Scientist: The target is a Sphingobacterium protein containing an RNA polymerase sigma-70 region 4 type 2 domain, and the binder is a nanobody, numbered sequentially rather than by an antibody scheme.

Target sequence: MLLDIAIEHDEFSYKELSDQLDGLLARLPIKTRAIFIMSREDDLSYKQIAKKMNLSIKSVEYHISKVLNKLRKAL

Starting nanobody: QVQLVESGGGLVQAGGSLRLSCAASRSTFSPLQMGWYRQAPGKQRELVADIVGGDVINYADSVKGRFTIARDNAKNTAYLQMNSLKPEDTAVYYCNALLYSGGWRRLWGQGTQVTVSS

Modelled complex:
């Protein structure tokens, strides 16, 4: 029996994850959150963020890596 | 609108290999996490592997040592190399991505069938 399976989505699982990840963002240090938002919403490169924030590129990378590590643990 | 497109599924003999690809429809798409889930008939969908950023990887115990996930962030593409395939690996494989753009979004592909014959 071949099934034409529509992609099953657990709507409640989406809401729970989204709420958890919003909480993750809200608890970030302000500077780290600003850098993350610039990279995602303003579509700025790390070099552009570094210039805008008067930081080294390595410092921007460090802030982003902290968000990614927290995201790994939350997933 | 961003879509995920899977490729590389098919029919293969036990012990064989397949390589799945998942590409985003837009080059400016930059997911925080990409991964693969699978669902066999009559079973729940399960995580197979995922990758956060470029190199933070998780595998299901049932595939460790046989499957390898990799990501090309420049192409916004994830790859799943599946070696030493078993009939138990038979499932529809779904690509998945997590992104943040005006909020958190989780995207799914339409799926690609992998069938492993004994």

What is the site like?

Colleague: It is mostly helical. The target's L21, L25, F36, L68 and L71 form a hydrophobic surface, bordered by its charged D22, R40, E41 and R72. All structures and outcomes here are computed, with no measured affinities behind them.

Scientist: The first round combines S30R in CDR1 with G54L in CDR2. What happens?

Colleague: The pair is predicted to be advantageous and carries forward. R30 keeps serine's backbone hydrogen bond to target R40 and also rests against it, despite their like charges, while the binder's Y100 loses that contact. Neither glycine nor leucine at 54 makes steady contact. The gain can't be assigned to either substitution alone.

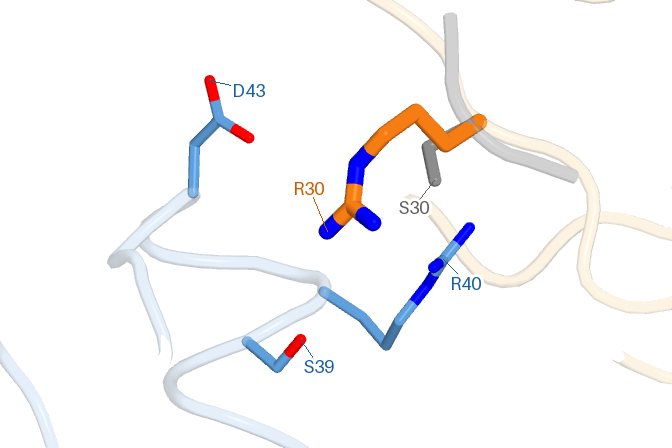
S30R near target S39, R40 and D43, with the old side chain gray, the new one orange and target residues blue. In every panel, a dashed line is a polar contact in that particular model; some don't hold up in repeat predictions, and the text doesn't count them.

Scientist: What about Q33L, in CDR1?

Colleague: It is predicted to be damaging against the best design so far. Glutamine lies against target L75, whereas leucine only grazes it, and the binder's L98 loses target L71. Added hydrophobicity apparently doesn't compensate for a looser fit.

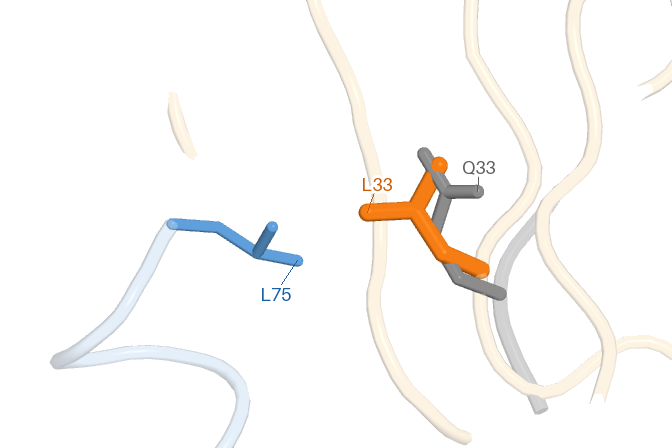
Q33L beside target L75.

Scientist: And Q33L together with F29R, also in CDR1?

Colleague: That too is predicted to be damaging. F29 has no steady contact, while arginine hydrogen-bonds to the backbone of target R40 and E41 and leans on E41. But L33 again hardly reaches target L75, and the binder's V52 loses target R72. The new bonds don't rescue the design.

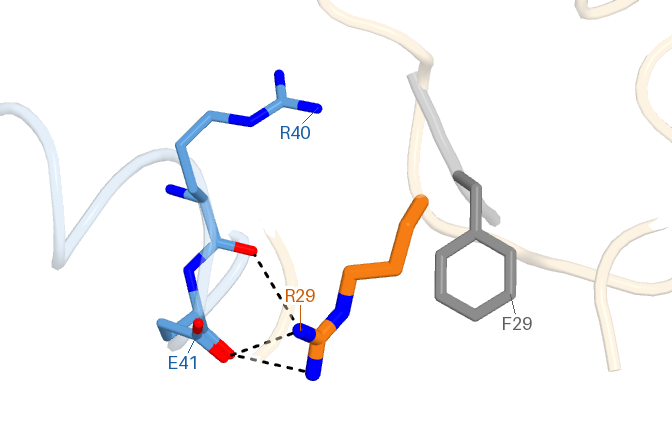
F29R with target R40 and E41.

Scientist: How does R30A fare with V52I, in CDR2?

Colleague: The pair is predicted to be severely damaging. No reliable binding pose emerges, so there are no new contacts to read. Alanine removes the side chain that rests on target R40, and isoleucine adds bulk where valine meets target L68, L71 and R72. Either could contribute.

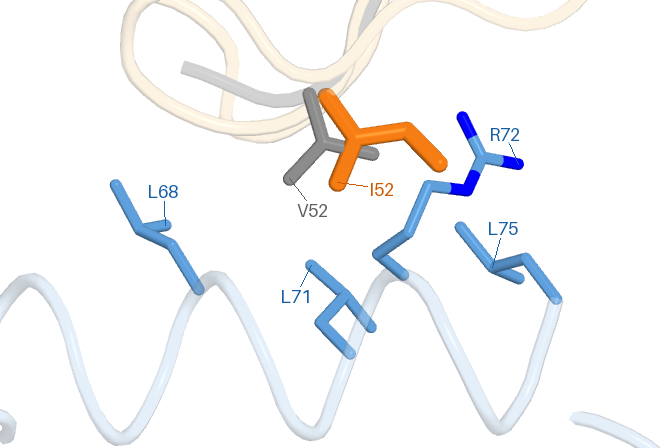
V52I laid onto the earlier design's pose, with target L68, L71, R72 and L75.

Scientist: Suppose R30Q comes with W104Y, in CDR3.

Colleague: Again the combination is predicted to be severely damaging, with the binder's placement uncertain. Besides replacing R30 at target R40, it removes a tryptophan that covers target S18, L21, L25 and L71 and hydrogen-bonds to D22. Tyrosine may not reproduce that fit, but its effect isn't isolated.

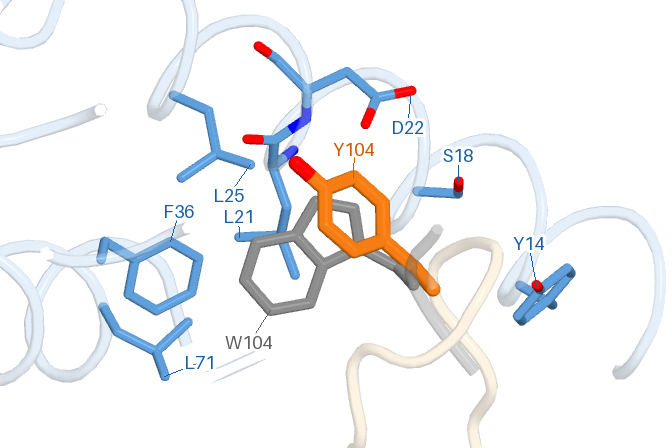
W104Y laid onto the earlier design's pose, with target L21, D22, L25 and L71.

Scientist: What does V52D do alone?

Colleague: It is predicted to be damaging. Aspartate forms a salt bridge with target R72 but gives up valine's packing against L68, L71 and R72. The binder's L54 reaches target L68, while its Q33 and L98 lose target L75 and L71. Here the lost packing seems to outweigh the charge pairing.

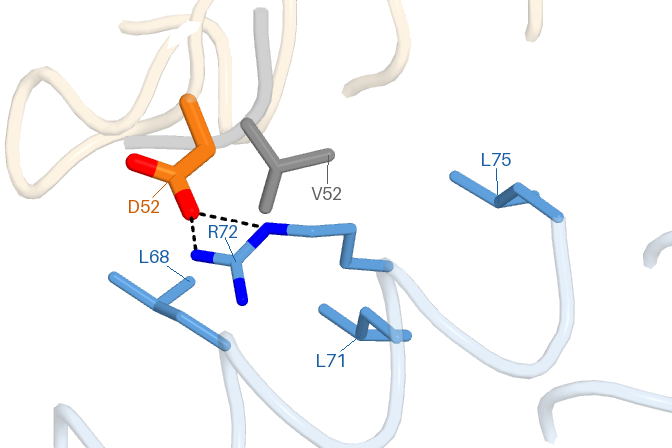
V52D among target L68, L71, R72 and L75.

Scientist: And R30H with W104F?

Colleague: This round is predicted to be damaging. Histidine keeps only the backbone bond to target R40, which the binder's Y100 touches again. Phenylalanine still covers target L21, L25 and L71, but loses S18 and the hydrogen bonds to Y14 and D22. Its ring has no hydrogen-bond donor, which may matter, though the substitutions come together.

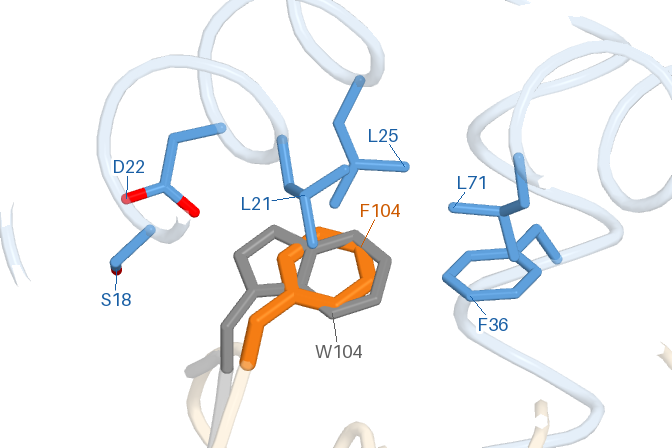
W104F with target S18, L21, D22, L25 and L71.

Scientist: What comes of N58D, in CDR2?

Colleague: It is predicted to be damaging. Asparagine only brushes target R72, whereas aspartate sits against it and forms a salt bridge. That looks attractive, so the contacts don't explain the result.

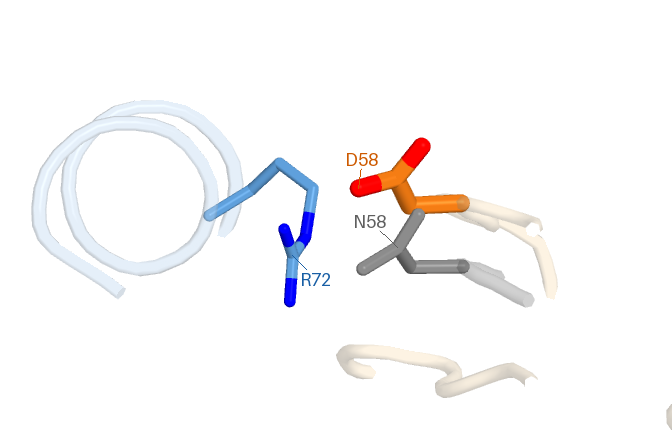
N58D beside target R72.

Scientist: And its neighbour, I57R?

Colleague: That is predicted to be tolerated, with essentially no change, and isn't kept. Both side chains make only glancing contact with target R72, so the position probably contributes little to the interface.

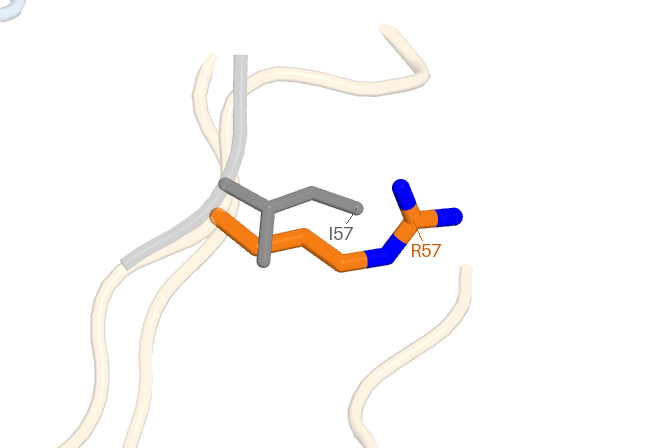
I57R, with no target residue close enough to be drawn.

Scientist: How about D50P, in CDR2?

Colleague: Proline there is predicted to be severely damaging. The salt bridge from D50 to target R72 disappears, proline makes no steady contact, and the pose shifts. The binder's D55 pairs with that arginine instead, but its V56 and L98 lose target R72 and L71. D50 probably anchors the pose, although proline may also distort the backbone.

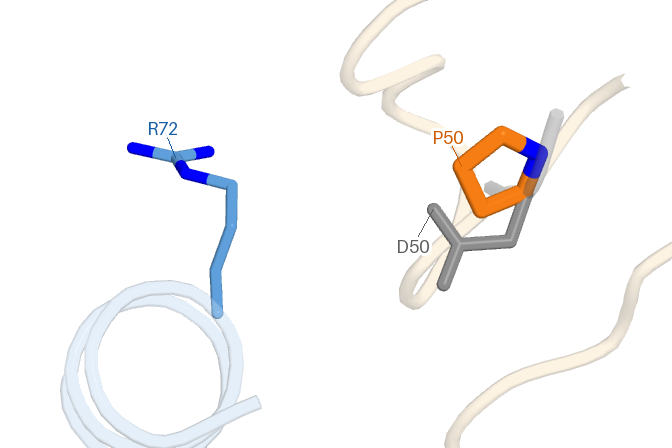
D50P near target R72.

Scientist: What follows from R106F, in CDR3?

Colleague: It is predicted to be advantageous, giving a new best design so far. Arginine lies against target Y14 and L17, and phenylalanine extends that to S18 and L21. The binder's framework Y37 also gains target L3 and I7 and a hydrogen bond to D4, although W104 loses its backbone bond to target Y14. An uncharged ring plausibly suits this largely hydrophobic patch better.

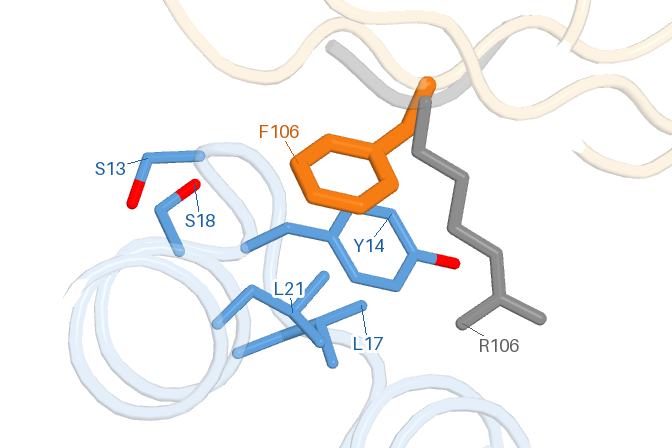
R106F with target Y14, L17, S18 and L21.

Scientist: On that design, what does F29R do by itself?

Colleague: The substitution is predicted to be severely damaging, leaving no dependable pose. F29 has no steady target contact, so lost contacts don't explain it. The ring may support the shape of CDR1, though arginine does allow a pose in the earlier damaging pair with Q33L.

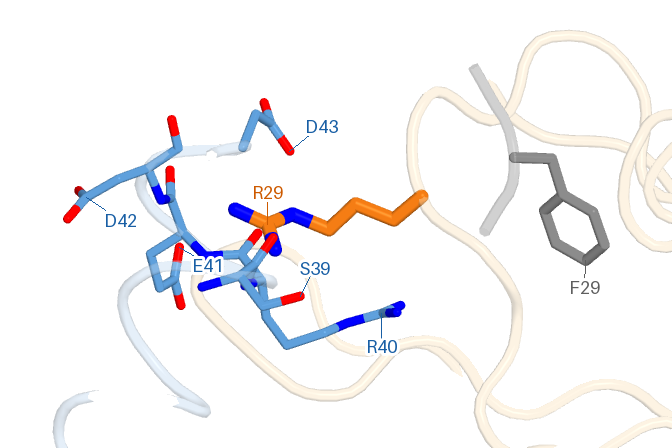
F29R laid onto the earlier design's pose, near target R40, E41 and D43.

Scientist: And V52D with R105Q, in CDR3?

Colleague: Together they are predicted to be damaging. Neither residue at 105 contacts the target steadily, and D52 again trades valine's packing for a salt bridge to target R72. The binder's L54 gains target S65 and L68, but its Q33, Y37 and R45 lose target L75, L3 and I7, respectively.

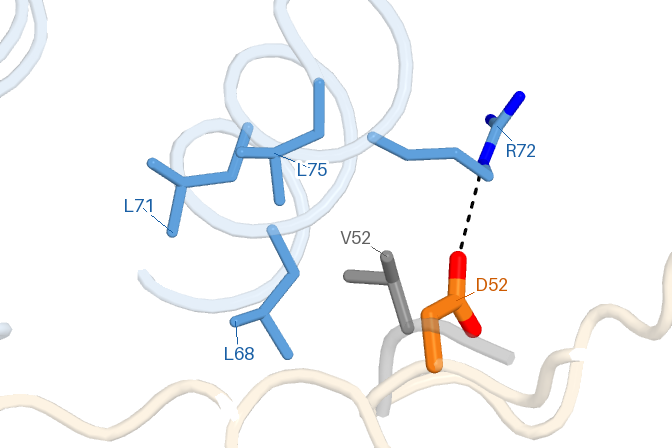
V52D with target L68, L71, R72 and L75.

Scientist: What about G102R, also in CDR3?

Colleague: It is predicted to be tolerated, leaving the best design so far unchanged. Like glycine, arginine hydrogen-bonds to target E41 through its backbone, and it adds no salt bridge. The binder's Y100 regains target R40. The backbone seems to do the work at 102.

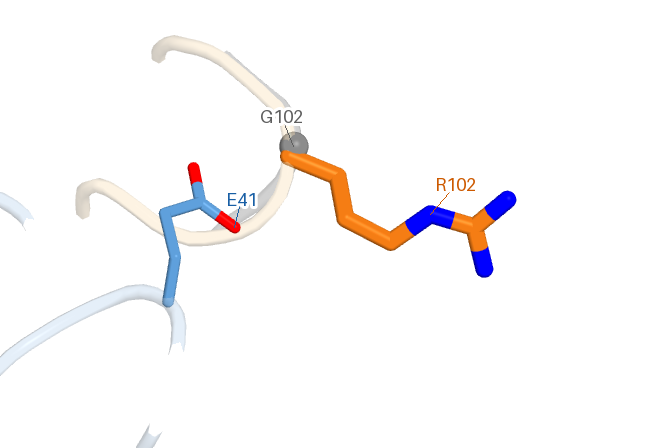
G102R beside target E41.

Scientist: What happens when Q33L and V52D come together?

Colleague: The combination is predicted to be advantageous and is kept. L33 lies against target R72, where glutamine met L75. D52 forms its salt bridge with target R72 while retaining valine's packing on L68 and R72. The binder's L32 moves from target L71 to L68, L54 reaches target Y46, and framework Q44 hydrogen-bonds to target E8, though Y37 loses target D4 and I7.

Each substitution is damaging alone on the design without F106, so they seem to depend on each other, and perhaps on that background. Leucine may support the target arginine's hydrocarbon stem while aspartate pairs with its charged tip.

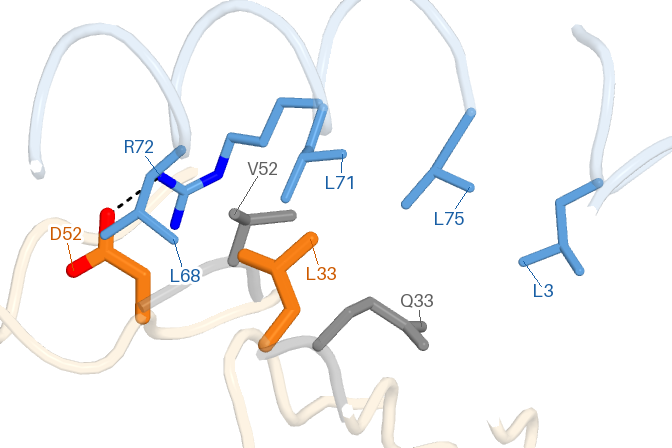
V52D and Q33L with target L68, L71, R72 and L75.

Scientist: From there, how do L33M and L54D fare?

Colleague: They are predicted to be severely damaging. Methionine keeps leucine's contact with target R72. L54 by now lies against target Y46, E61, I64, S65 and L68, whereas aspartate retains only L68 and a hydrogen bond to S65. The binder's Y100 gains target I37, but Q44 loses its bond to target E8, and D52 its packing on target R72. Putting an acid on a partly hydrophobic patch near target E61 is a plausible cause, though not an isolated one.

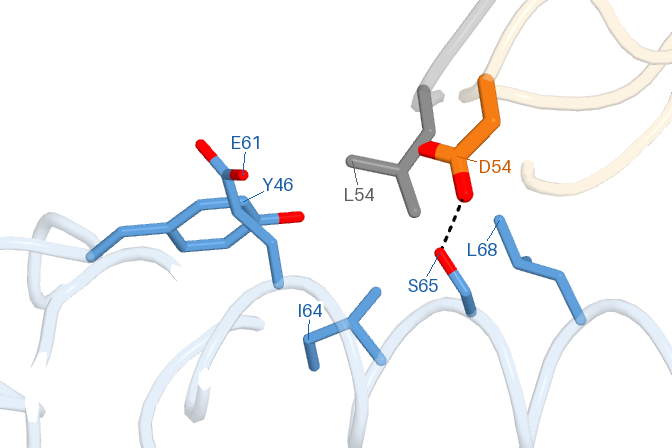
L54D with target Y46, E61, I64, S65 and L68.

Scientist: And D52I?

Colleague: Isoleucine is predicted to be damaging. It touches target L68, L71 and R72 but cannot form the salt bridge. The binder's L32, L33 and Q44 lose target L68, R72 and E8, respectively, even as Y37 regains target D4 and I7, and R30 settles against target R40. With leucine at 33, aspartate appears to be the better partner.

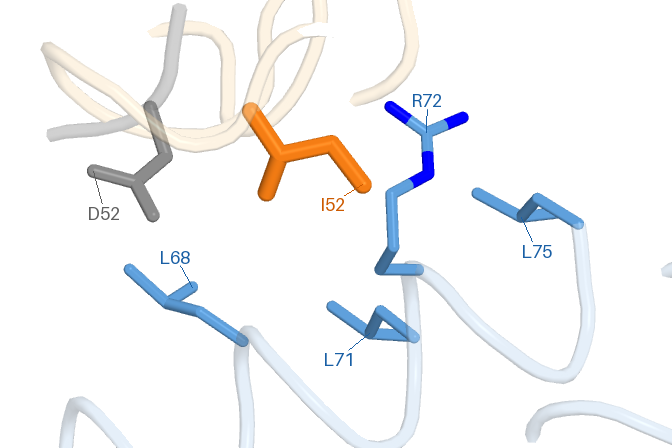
D52I among target L68, L71, R72 and L75.

Scientist: What if R30S accompanies D52I?

Colleague: That pair is also predicted to be damaging. R30 now has a salt bridge to target D43 and a hydrogen bond to the S39 backbone, while serine keeps only the backbone bond to target R40. I52 again loses the salt bridge to target R72, and L33 its contact there. Since D52I is damaging alone, serine's share is unclear.

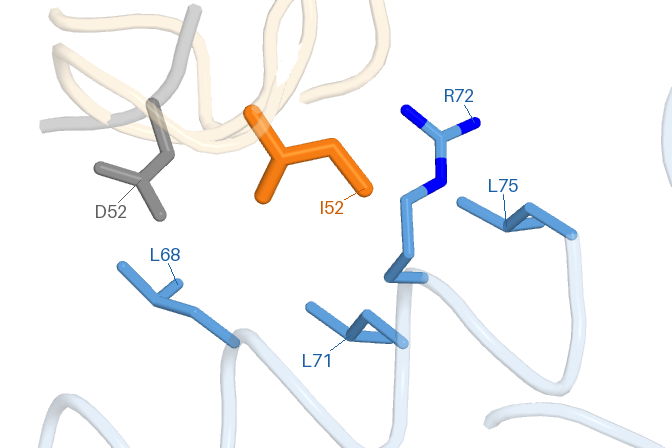
D52I with target L68, L71, R72 and L75.

Scientist: Which design is best overall?

Colleague: The one carrying S30R, Q33L, V52D, G54L and R106F. It is predicted to be far better than the start, with a confidently modelled interface.

Final nanobody: QVQLVESGGGLVQAGGSLRLSCAASRSTFRPLLMGWYRQAPGKQRELVADIDGLDVINYADSVKGRFTIARDNAKNTAYLQMNSLKPEDTAVYYCNALLYSGGWRFLWGQGTQVTVSS

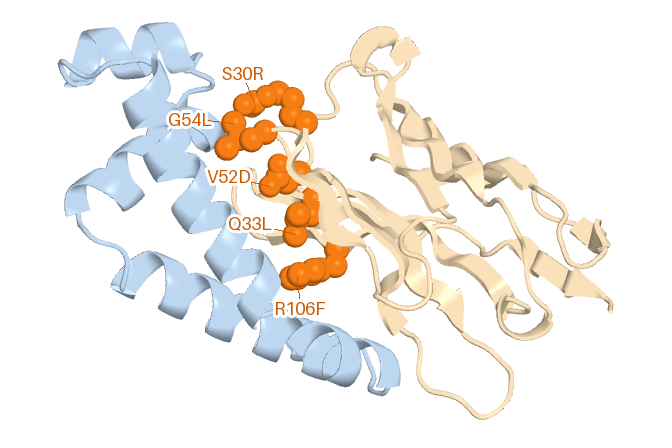
The whole final complex, target pale blue and binder pale orange, with side chains that differ from the start as orange spheres.

Scientist: So what does this target want from a binder?

Colleague: The predictions favor surrounding target R72 with acids at binder positions 50 and 52 and leucine at 33, with D52 and L33 introduced together. They favor an aromatic CDR3, with Y100 over target L25 and F36, W104 covering target leucines while bonding to D22, and F106 against target Y14, L17 and L21. The binder's L32 and L54 add hydrophobic contact around target L68, and its framework Y37, R45 and W108 meet target L3 or I7. Arginine at 30 suits the edge by target D43, although it is never changed alone. Positions 57 and 102 accept arginine without benefit.

The predictions argue against proline at 50, arginine at 29 and aspartate at 58. Less certainly, since the evidence comes from paired substitutions, they disfavor an acid at 54 and smaller rings at 104. A new salt bridge is not enough in itself, and at 52 it is favored only when the packing around target R72 holds as well.